Researcher: The target is an RNase H type-1 domain-containing protein from Colocasia esculenta, possibly just one domain of it.

Target sequence: MDFSLNVDGACKGNPGDCGGGGCIRDKHGTVVMAFSHFYGYGSSMLAEARALCDGLRLVELFGIRLSIINSDSMALVSSIKSGRCPSWRAYHWWRDVQSTFNRNGFSLCHVYRESNQVADSLANLGCKTKENKVFWGASSLPHVCKGPLG

The starting design is a helical minibinder of 92 residues: MSRRRRFRERYSPEALRLFREVDEAERKLLRLMEEHPDELDDEYKSILKIIRRIKRILEELPEENAEEKIRLLSNILANAKKAIREIERRRQ

What is the site like?

Modeller: It spans a target helix carrying R57, E60, L61 and F62, the nearby M33, and a stretch from N132 to S139 that includes W136. All structures and binding effects here are model predictions, not experimental findings.

Researcher: What does E68R, in the binder's third helix, do?

Modeller: It is disfavored by the calculation. Neither this variant nor the start settles into a reliable placement on the target, so the comparison is uncertain and contacts cannot explain it. The start remains the current lead.

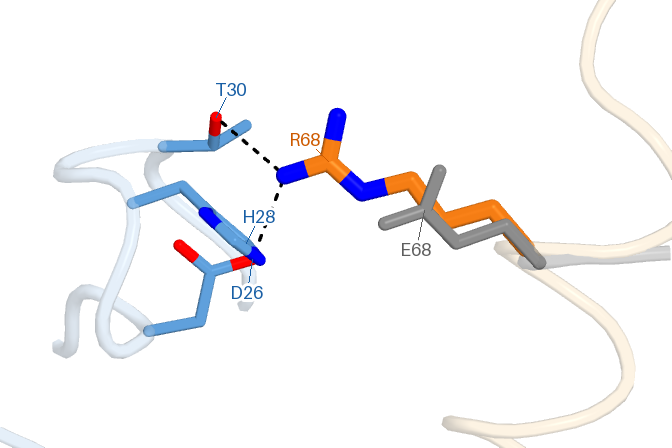
E68R near target D26, H28 and T30, with the old binder laid onto the new pose, the old side chain gray, the new one orange and target residues blue. These views use one predicted model apiece and draw its polar contacts as dashes; only those that persist from model to model count as bonds in the text.

Researcher: And N79Q, in the same helix?

Modeller: It is predicted to strengthen binding greatly. The binder now has a defined placement, with its Q79 lying against target K133 and W136 and hydrogen-bonding to the backbone of V134. Glutamine is one methylene longer than asparagine, which plausibly lets the amide reach that backbone. This becomes the current lead.

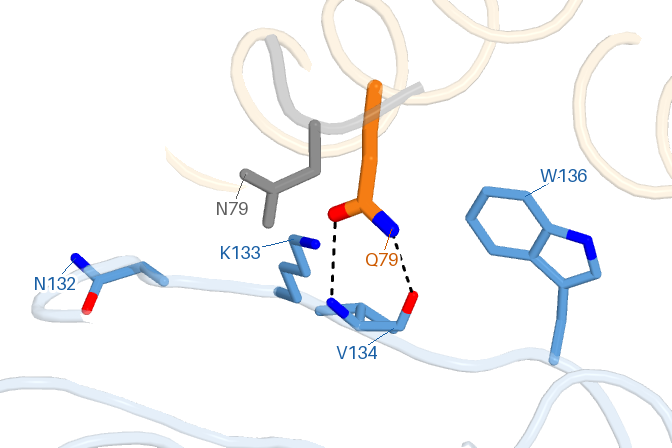
N79Q beside target N132, K133, V134 and W136.

Researcher: What about K69E, also in helix 3?

Modeller: This change is predicted to weaken binding. Binder K69 forms a salt bridge with target E60 and touches L61, whereas glutamate keeps only the L61 contact. Binder I50 also loses target F62. Placing a negative charge near E60 is a likely cost, and K69 stays.

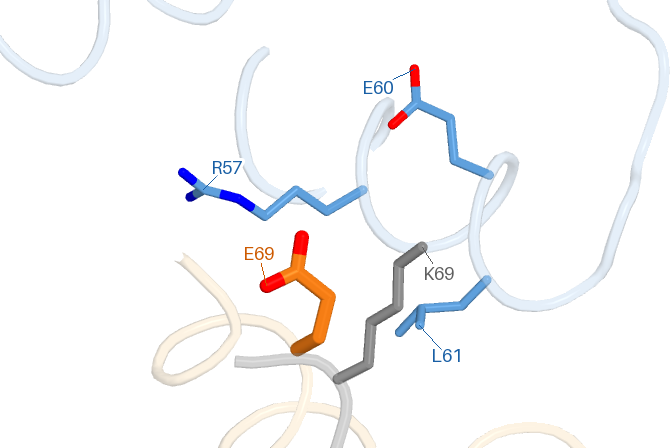
K69E with target R57, E60 and L61.

Researcher: How does I57L, in helix 2, fare?

Modeller: It is strongly disfavored by the calculation. Binder I57 rests against target L61 and F62, and with leucine the binder has no dependable placement. The two side chains are equal in size, so shape probably matters: isoleucine branches at the beta carbon, leucine one carbon further out. I57 is kept.

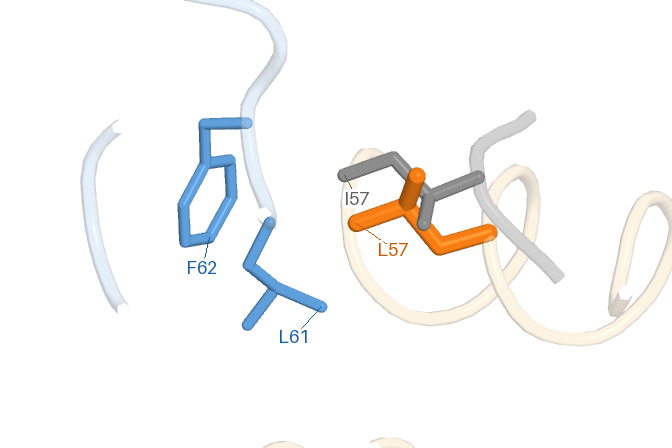
I57L next to target L61 and F62.

Researcher: What happens with S46F+I57Y+Q79W?

Modeller: Together they are predicted to impair binding severely, and the placement becomes uncertain. Aromatic rings replace binder S46, which hydrogen-bonds to target W136, along with I57 against L61 and F62, and Q79 with its backbone bond to V134. Crowding is plausible, though no single change can be blamed. None is kept.

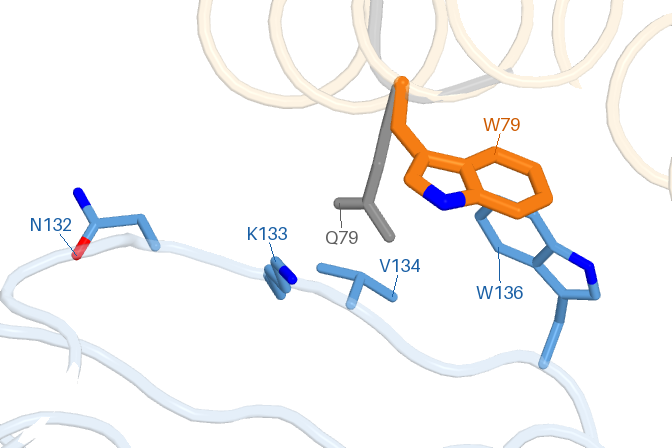
Q79W near target N132, K133, V134 and W136, with the variant laid onto the earlier pose.

Researcher: And R5E+S46D?

Modeller: The pair is favored by the calculation. In helix 2, binder residue 46 trades its hydrogen bond to target W136 for one to S139, whose hydroxyl is a suitable partner for a carboxylate. Binder residue 5, in helix 1, has no lasting target contact either way. The new bond may help, but the two changes are not separated. Both enter the current lead.

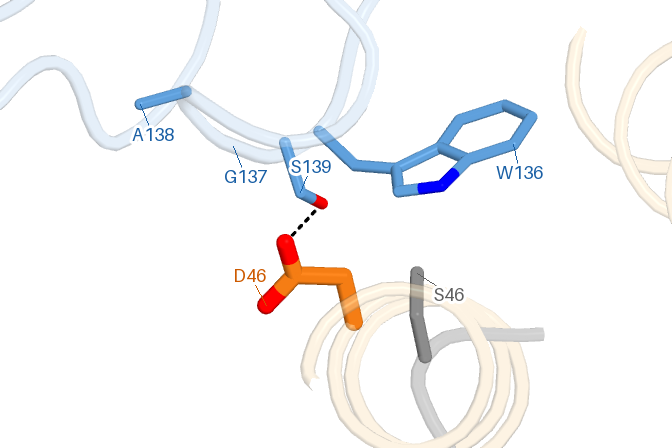
S46D beside target W136, G137, A138 and S139.

Researcher: What comes of L16R+N65E+L72M?

Modeller: This variant is predicted to improve binding. Binder L72, in helix 3, touches target L61, while the longer, flexible methionine also reaches target R57. Binder positions 16, in helix 1, and 65, in a loop, make no consistent target contact before or after. Wider packing is a reasonable explanation, though the credit belongs to the set, and all three carry forward.

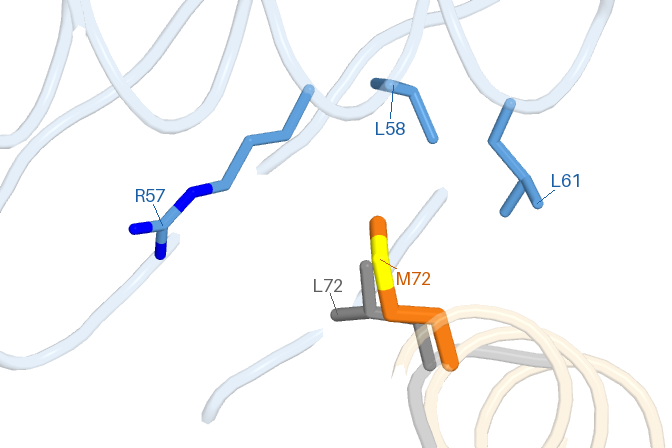
L72M with target R57, L58 and L61.

Researcher: How about I50Y+I57L+A83L?

Modeller: The calculation disfavors it heavily, despite some new contacts. In helix 2, binder Y50 keeps isoleucine's contacts with target F62 and W136, adding M33 and a hydrogen bond to the V32 backbone. Binder L57 still meets L61 and F62, and L83, in helix 3, presses on W136 where alanine only grazes it.

Elsewhere, binder D46 gains target W136 and I54 gains F62, but I76 loses V134 and Q79 loses W136. The added bulk may disturb helix 3's fit, and I57L is already disfavored alone. The current lead stands.

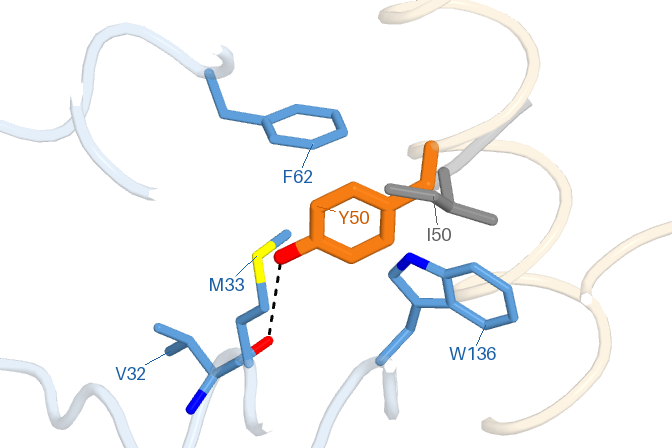
I50Y among target V32, M33, F62 and W136.

Researcher: What does R53Y+M72L+A80S give?

Modeller: Binding is predicted to weaken sharply, with no trustworthy placement. In the current lead, binder R53 in helix 2 lies on target F62 and hydrogen-bonds to its backbone, M72 spans target R57 and L61, and A80 in helix 3 touches W136. An earlier lead accommodates L72, so the rigid tyrosine or the polar serine seems the likelier problem. All three are dropped.

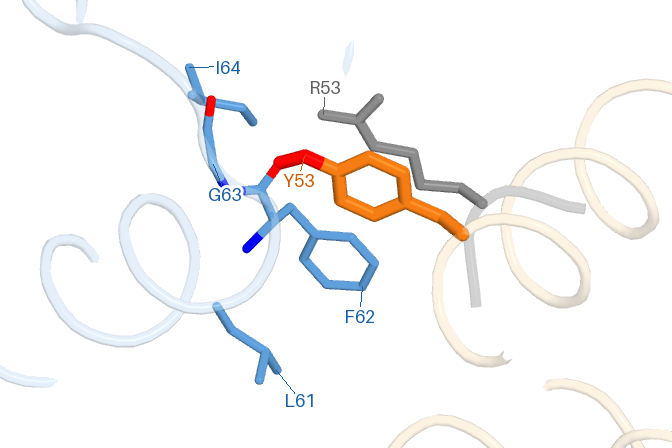
R53Y near target L61, F62, G63 and I64.

Researcher: And D46W+E68D+K69M?

Modeller: These are predicted to impair binding greatly. Binder residue 46 gives up its bond to target S139, and the tryptophan settles against F3, V32, I64 and W136. The shorter binder D68 loses E68's salt bridge to target R57, and M69 loses K69's contact with L61.

The binder shifts: its R53 gains packing and a backbone hydrogen bond at target L61, while its M72 moves from target R57 and L61 to V134, and its L73 leaves L61. The new contacts apparently fail to compensate for helix 3 leaving the target helix. Nothing carries forward.

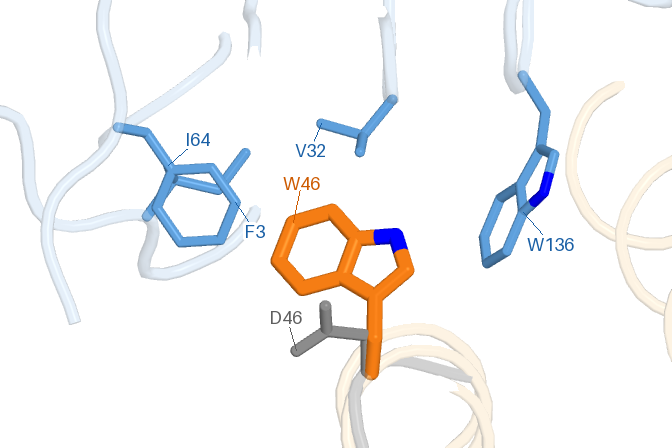
D46W with target F3, V32, I64 and W136, the old binder laid onto the new pose.

Researcher: What about D46N+I57F+Q79A?

Modeller: This set is strongly disfavored by the calculation, and the binder's position is unresolved. It removes the charge from the binder residue bonded to target S139, puts a large ring where I57 meets L61 and F62, and deletes the amide that bonds to V134. Any of these could matter, and none is retained.

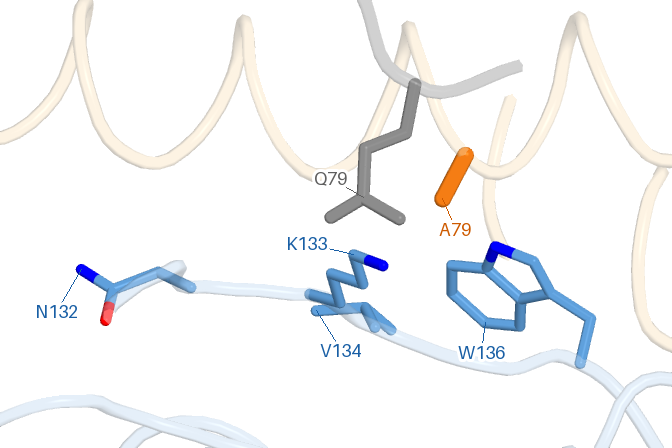
Q79A beside target N132, K133, V134 and W136.

Researcher: How does E68Y+L73E+Q79R do?

Modeller: It is predicted to weaken binding a great deal, leaving no reliable placement. Tyrosine cannot form binder E68's salt bridge with target R57. Glutamate puts a charge where binder L73, in helix 3, meets the nonpolar target L61, and arginine at 79 could repel target K133. These are possible causes only, and the current lead is unchanged.

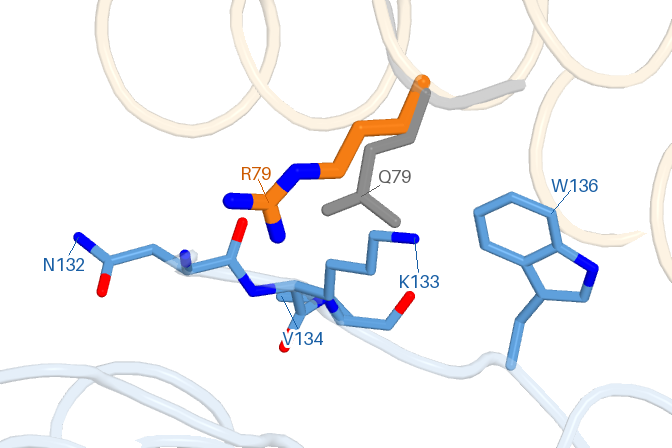
Q79R near target N132, K133, V134 and W136, with the variant laid onto the earlier pose.

Researcher: And R53N+I57M+L73K+A83E?

Modeller: The calculation again disfavors the variant heavily, with the placement in doubt. Asparagine shortens binder R53, which lies on target F62, and methionine removes I57's branching beside L61 and F62. Charges replace binder L73 against target L61 and A83 at the edge of W136. Those nonpolar surfaces probably suit charges poorly. The set is discarded.

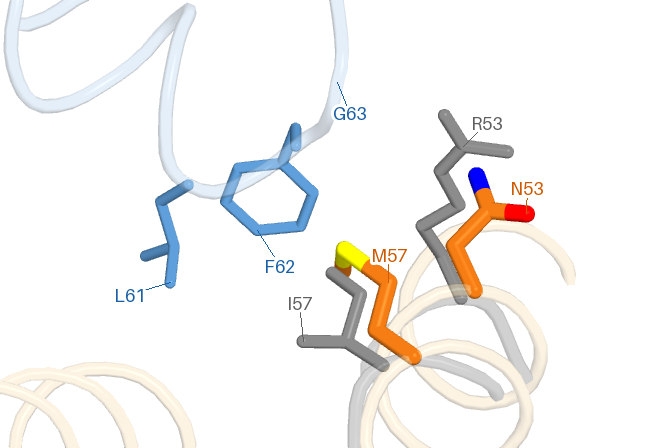
I57M and R53N near target L61, F62 and G63, with the variant laid onto the earlier pose.

Researcher: What does I47L+I57V+E68R do?

Modeller: It is predicted to strengthen binding. Binder L47, in helix 2, keeps the contact with target W136, and V57, smaller than isoleucine but still beta-branched, keeps L61 and F62. Binder I54 and L73 gain F62, while I76 loses W136.

Binder R68 trades the salt bridge with target R57 for packing against it, bringing like charges together, and binder E65 nears the like-charged target E60. Closer nonpolar packing may outweigh these costs. E68R is disfavored alone in the uncertain starting design, so it may not contribute to the gain. All three join the current lead.

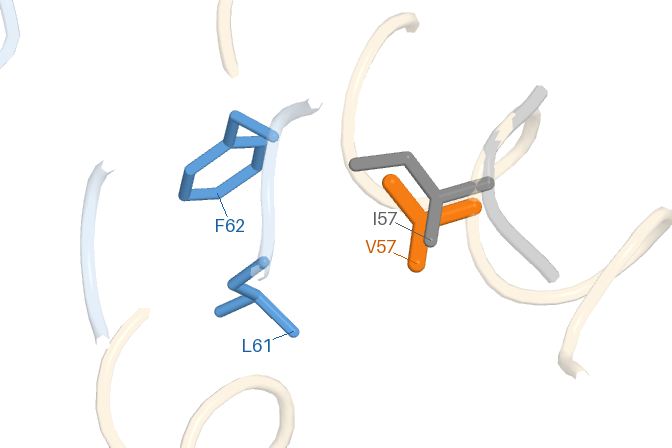
I57V next to target L61 and F62.

Researcher: What about E43Y+R68L+Q79R?

Modeller: Binding is predicted to be much weaker, and no placement is dependable. Binder E43, in helix 2, only brushes target S139, and R68 lies against target R57. Binder Q79 has more to lose, touching target K133, V134 and W136 and bonding to the V134 backbone. That makes Q79R a suspect, though it is never tested alone. The current lead stays.

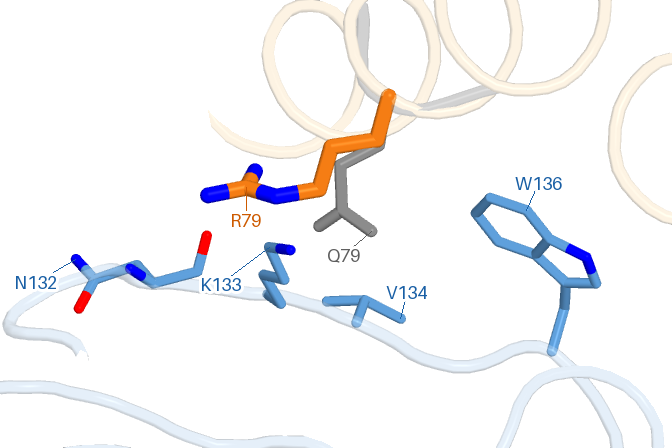
Q79R by target N132, K133, V134 and W136, with the variant laid onto the earlier pose.

Researcher: And I50M+I54N+M72H+A80V?

Modeller: These are predicted to impair binding severely, again without a clear placement. All four alter binder packing residues: I50 against target F62 and W136, I54 against F62, M72 against R57 and L61, and A80 against W136. Asparagine and histidine add polarity, and valine may crowd the tryptophan, but their effects cannot be separated. None is kept.

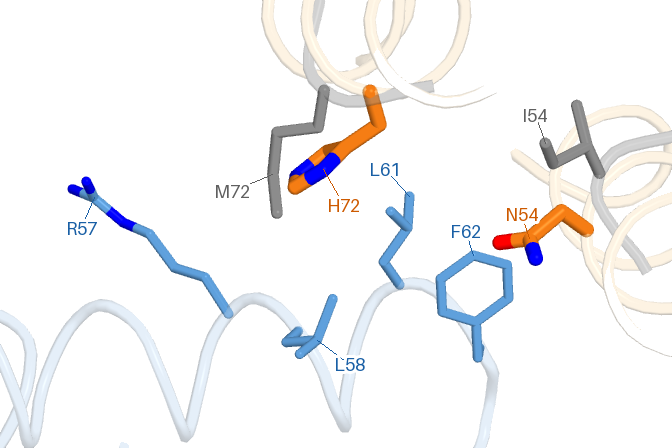
M72H and I54N near target R57, L58, L61 and F62, with the variant laid onto the earlier pose.

Researcher: What comes of R8E+S12M+R53M+I84V?

Modeller: This variant is favored by the calculation. Binder R53 by now only rests on target F62, and methionine keeps that contact while adding M33, plausibly a better match for a nonpolar patch. Binder M72 gains target L58, and Q79 loses its packing against V134 but keeps the hydrogen bond. Binder positions 8 and 12, in helix 1, and 84, in helix 3, have no persistent target contact, though indirect effects are possible. All four are kept.

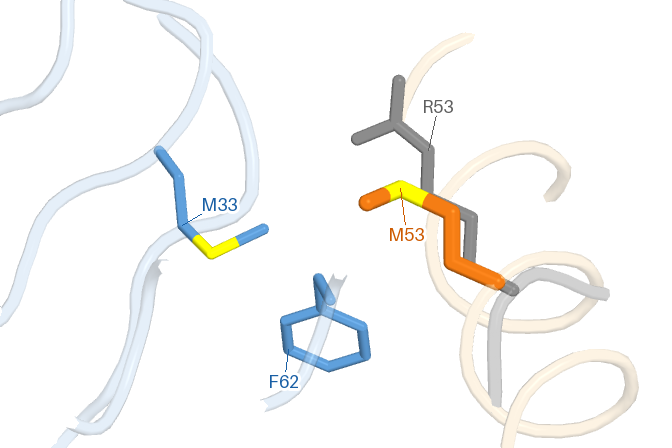
R53M with target M33 and F62.

Researcher: Which design is best overall?

Modeller: That last variant, which has a confidently modelled interface and is predicted to bind far more strongly than the start: MSRRERFEERYMPEARRLFREVDEAERKLLRLMEEHPDELDDEYKDLLKIIRMIKRVLEELPEEEAERKIRMLSNILAQAKKAVREIERRRQ

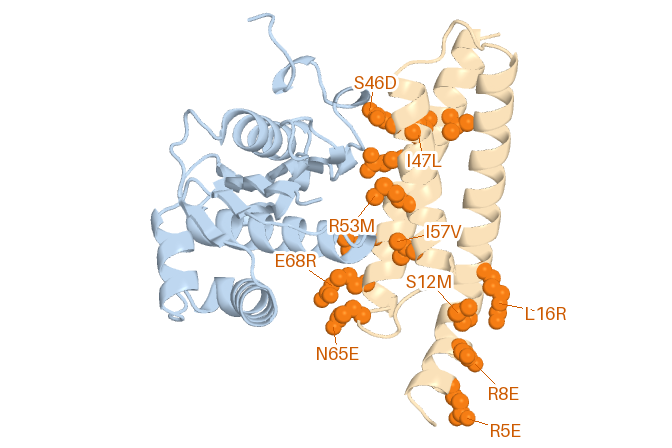
The whole final complex, with the target pale blue, the binder pale orange and side chains that differ from the start as orange spheres.

Researcher: So what does this target want from a binder?

Modeller: The predictions favor nonpolar side chains from helices 2 and 3 covering target L61, F62 and W136. Binder I54, V57 and L73 cover the L61 and F62 patch, I50 bridges F62 and W136, and I76 bridges F62 and V134. Binder L47 and the small A80 and A83 lie against W136, while flexible methionines at 53 and 72 reach target M33 and L58, respectively.

Among polar residues, they favor binder Q79 bonding to the target V134 backbone, the only gain isolated to a single change. Binder D46 bonding to target S139 is favored as part of a pair. Lysine is preferred to glutamate at binder 69, although the final model lacks its salt bridge.

At binder 57, they favor a beta-branched residue, isoleucine or valine, over leucine. Judging from combined changes, they also argue against new aromatic rings at the interface, polar or charged residues at binder 54, 73 and 80, and replacing Q79.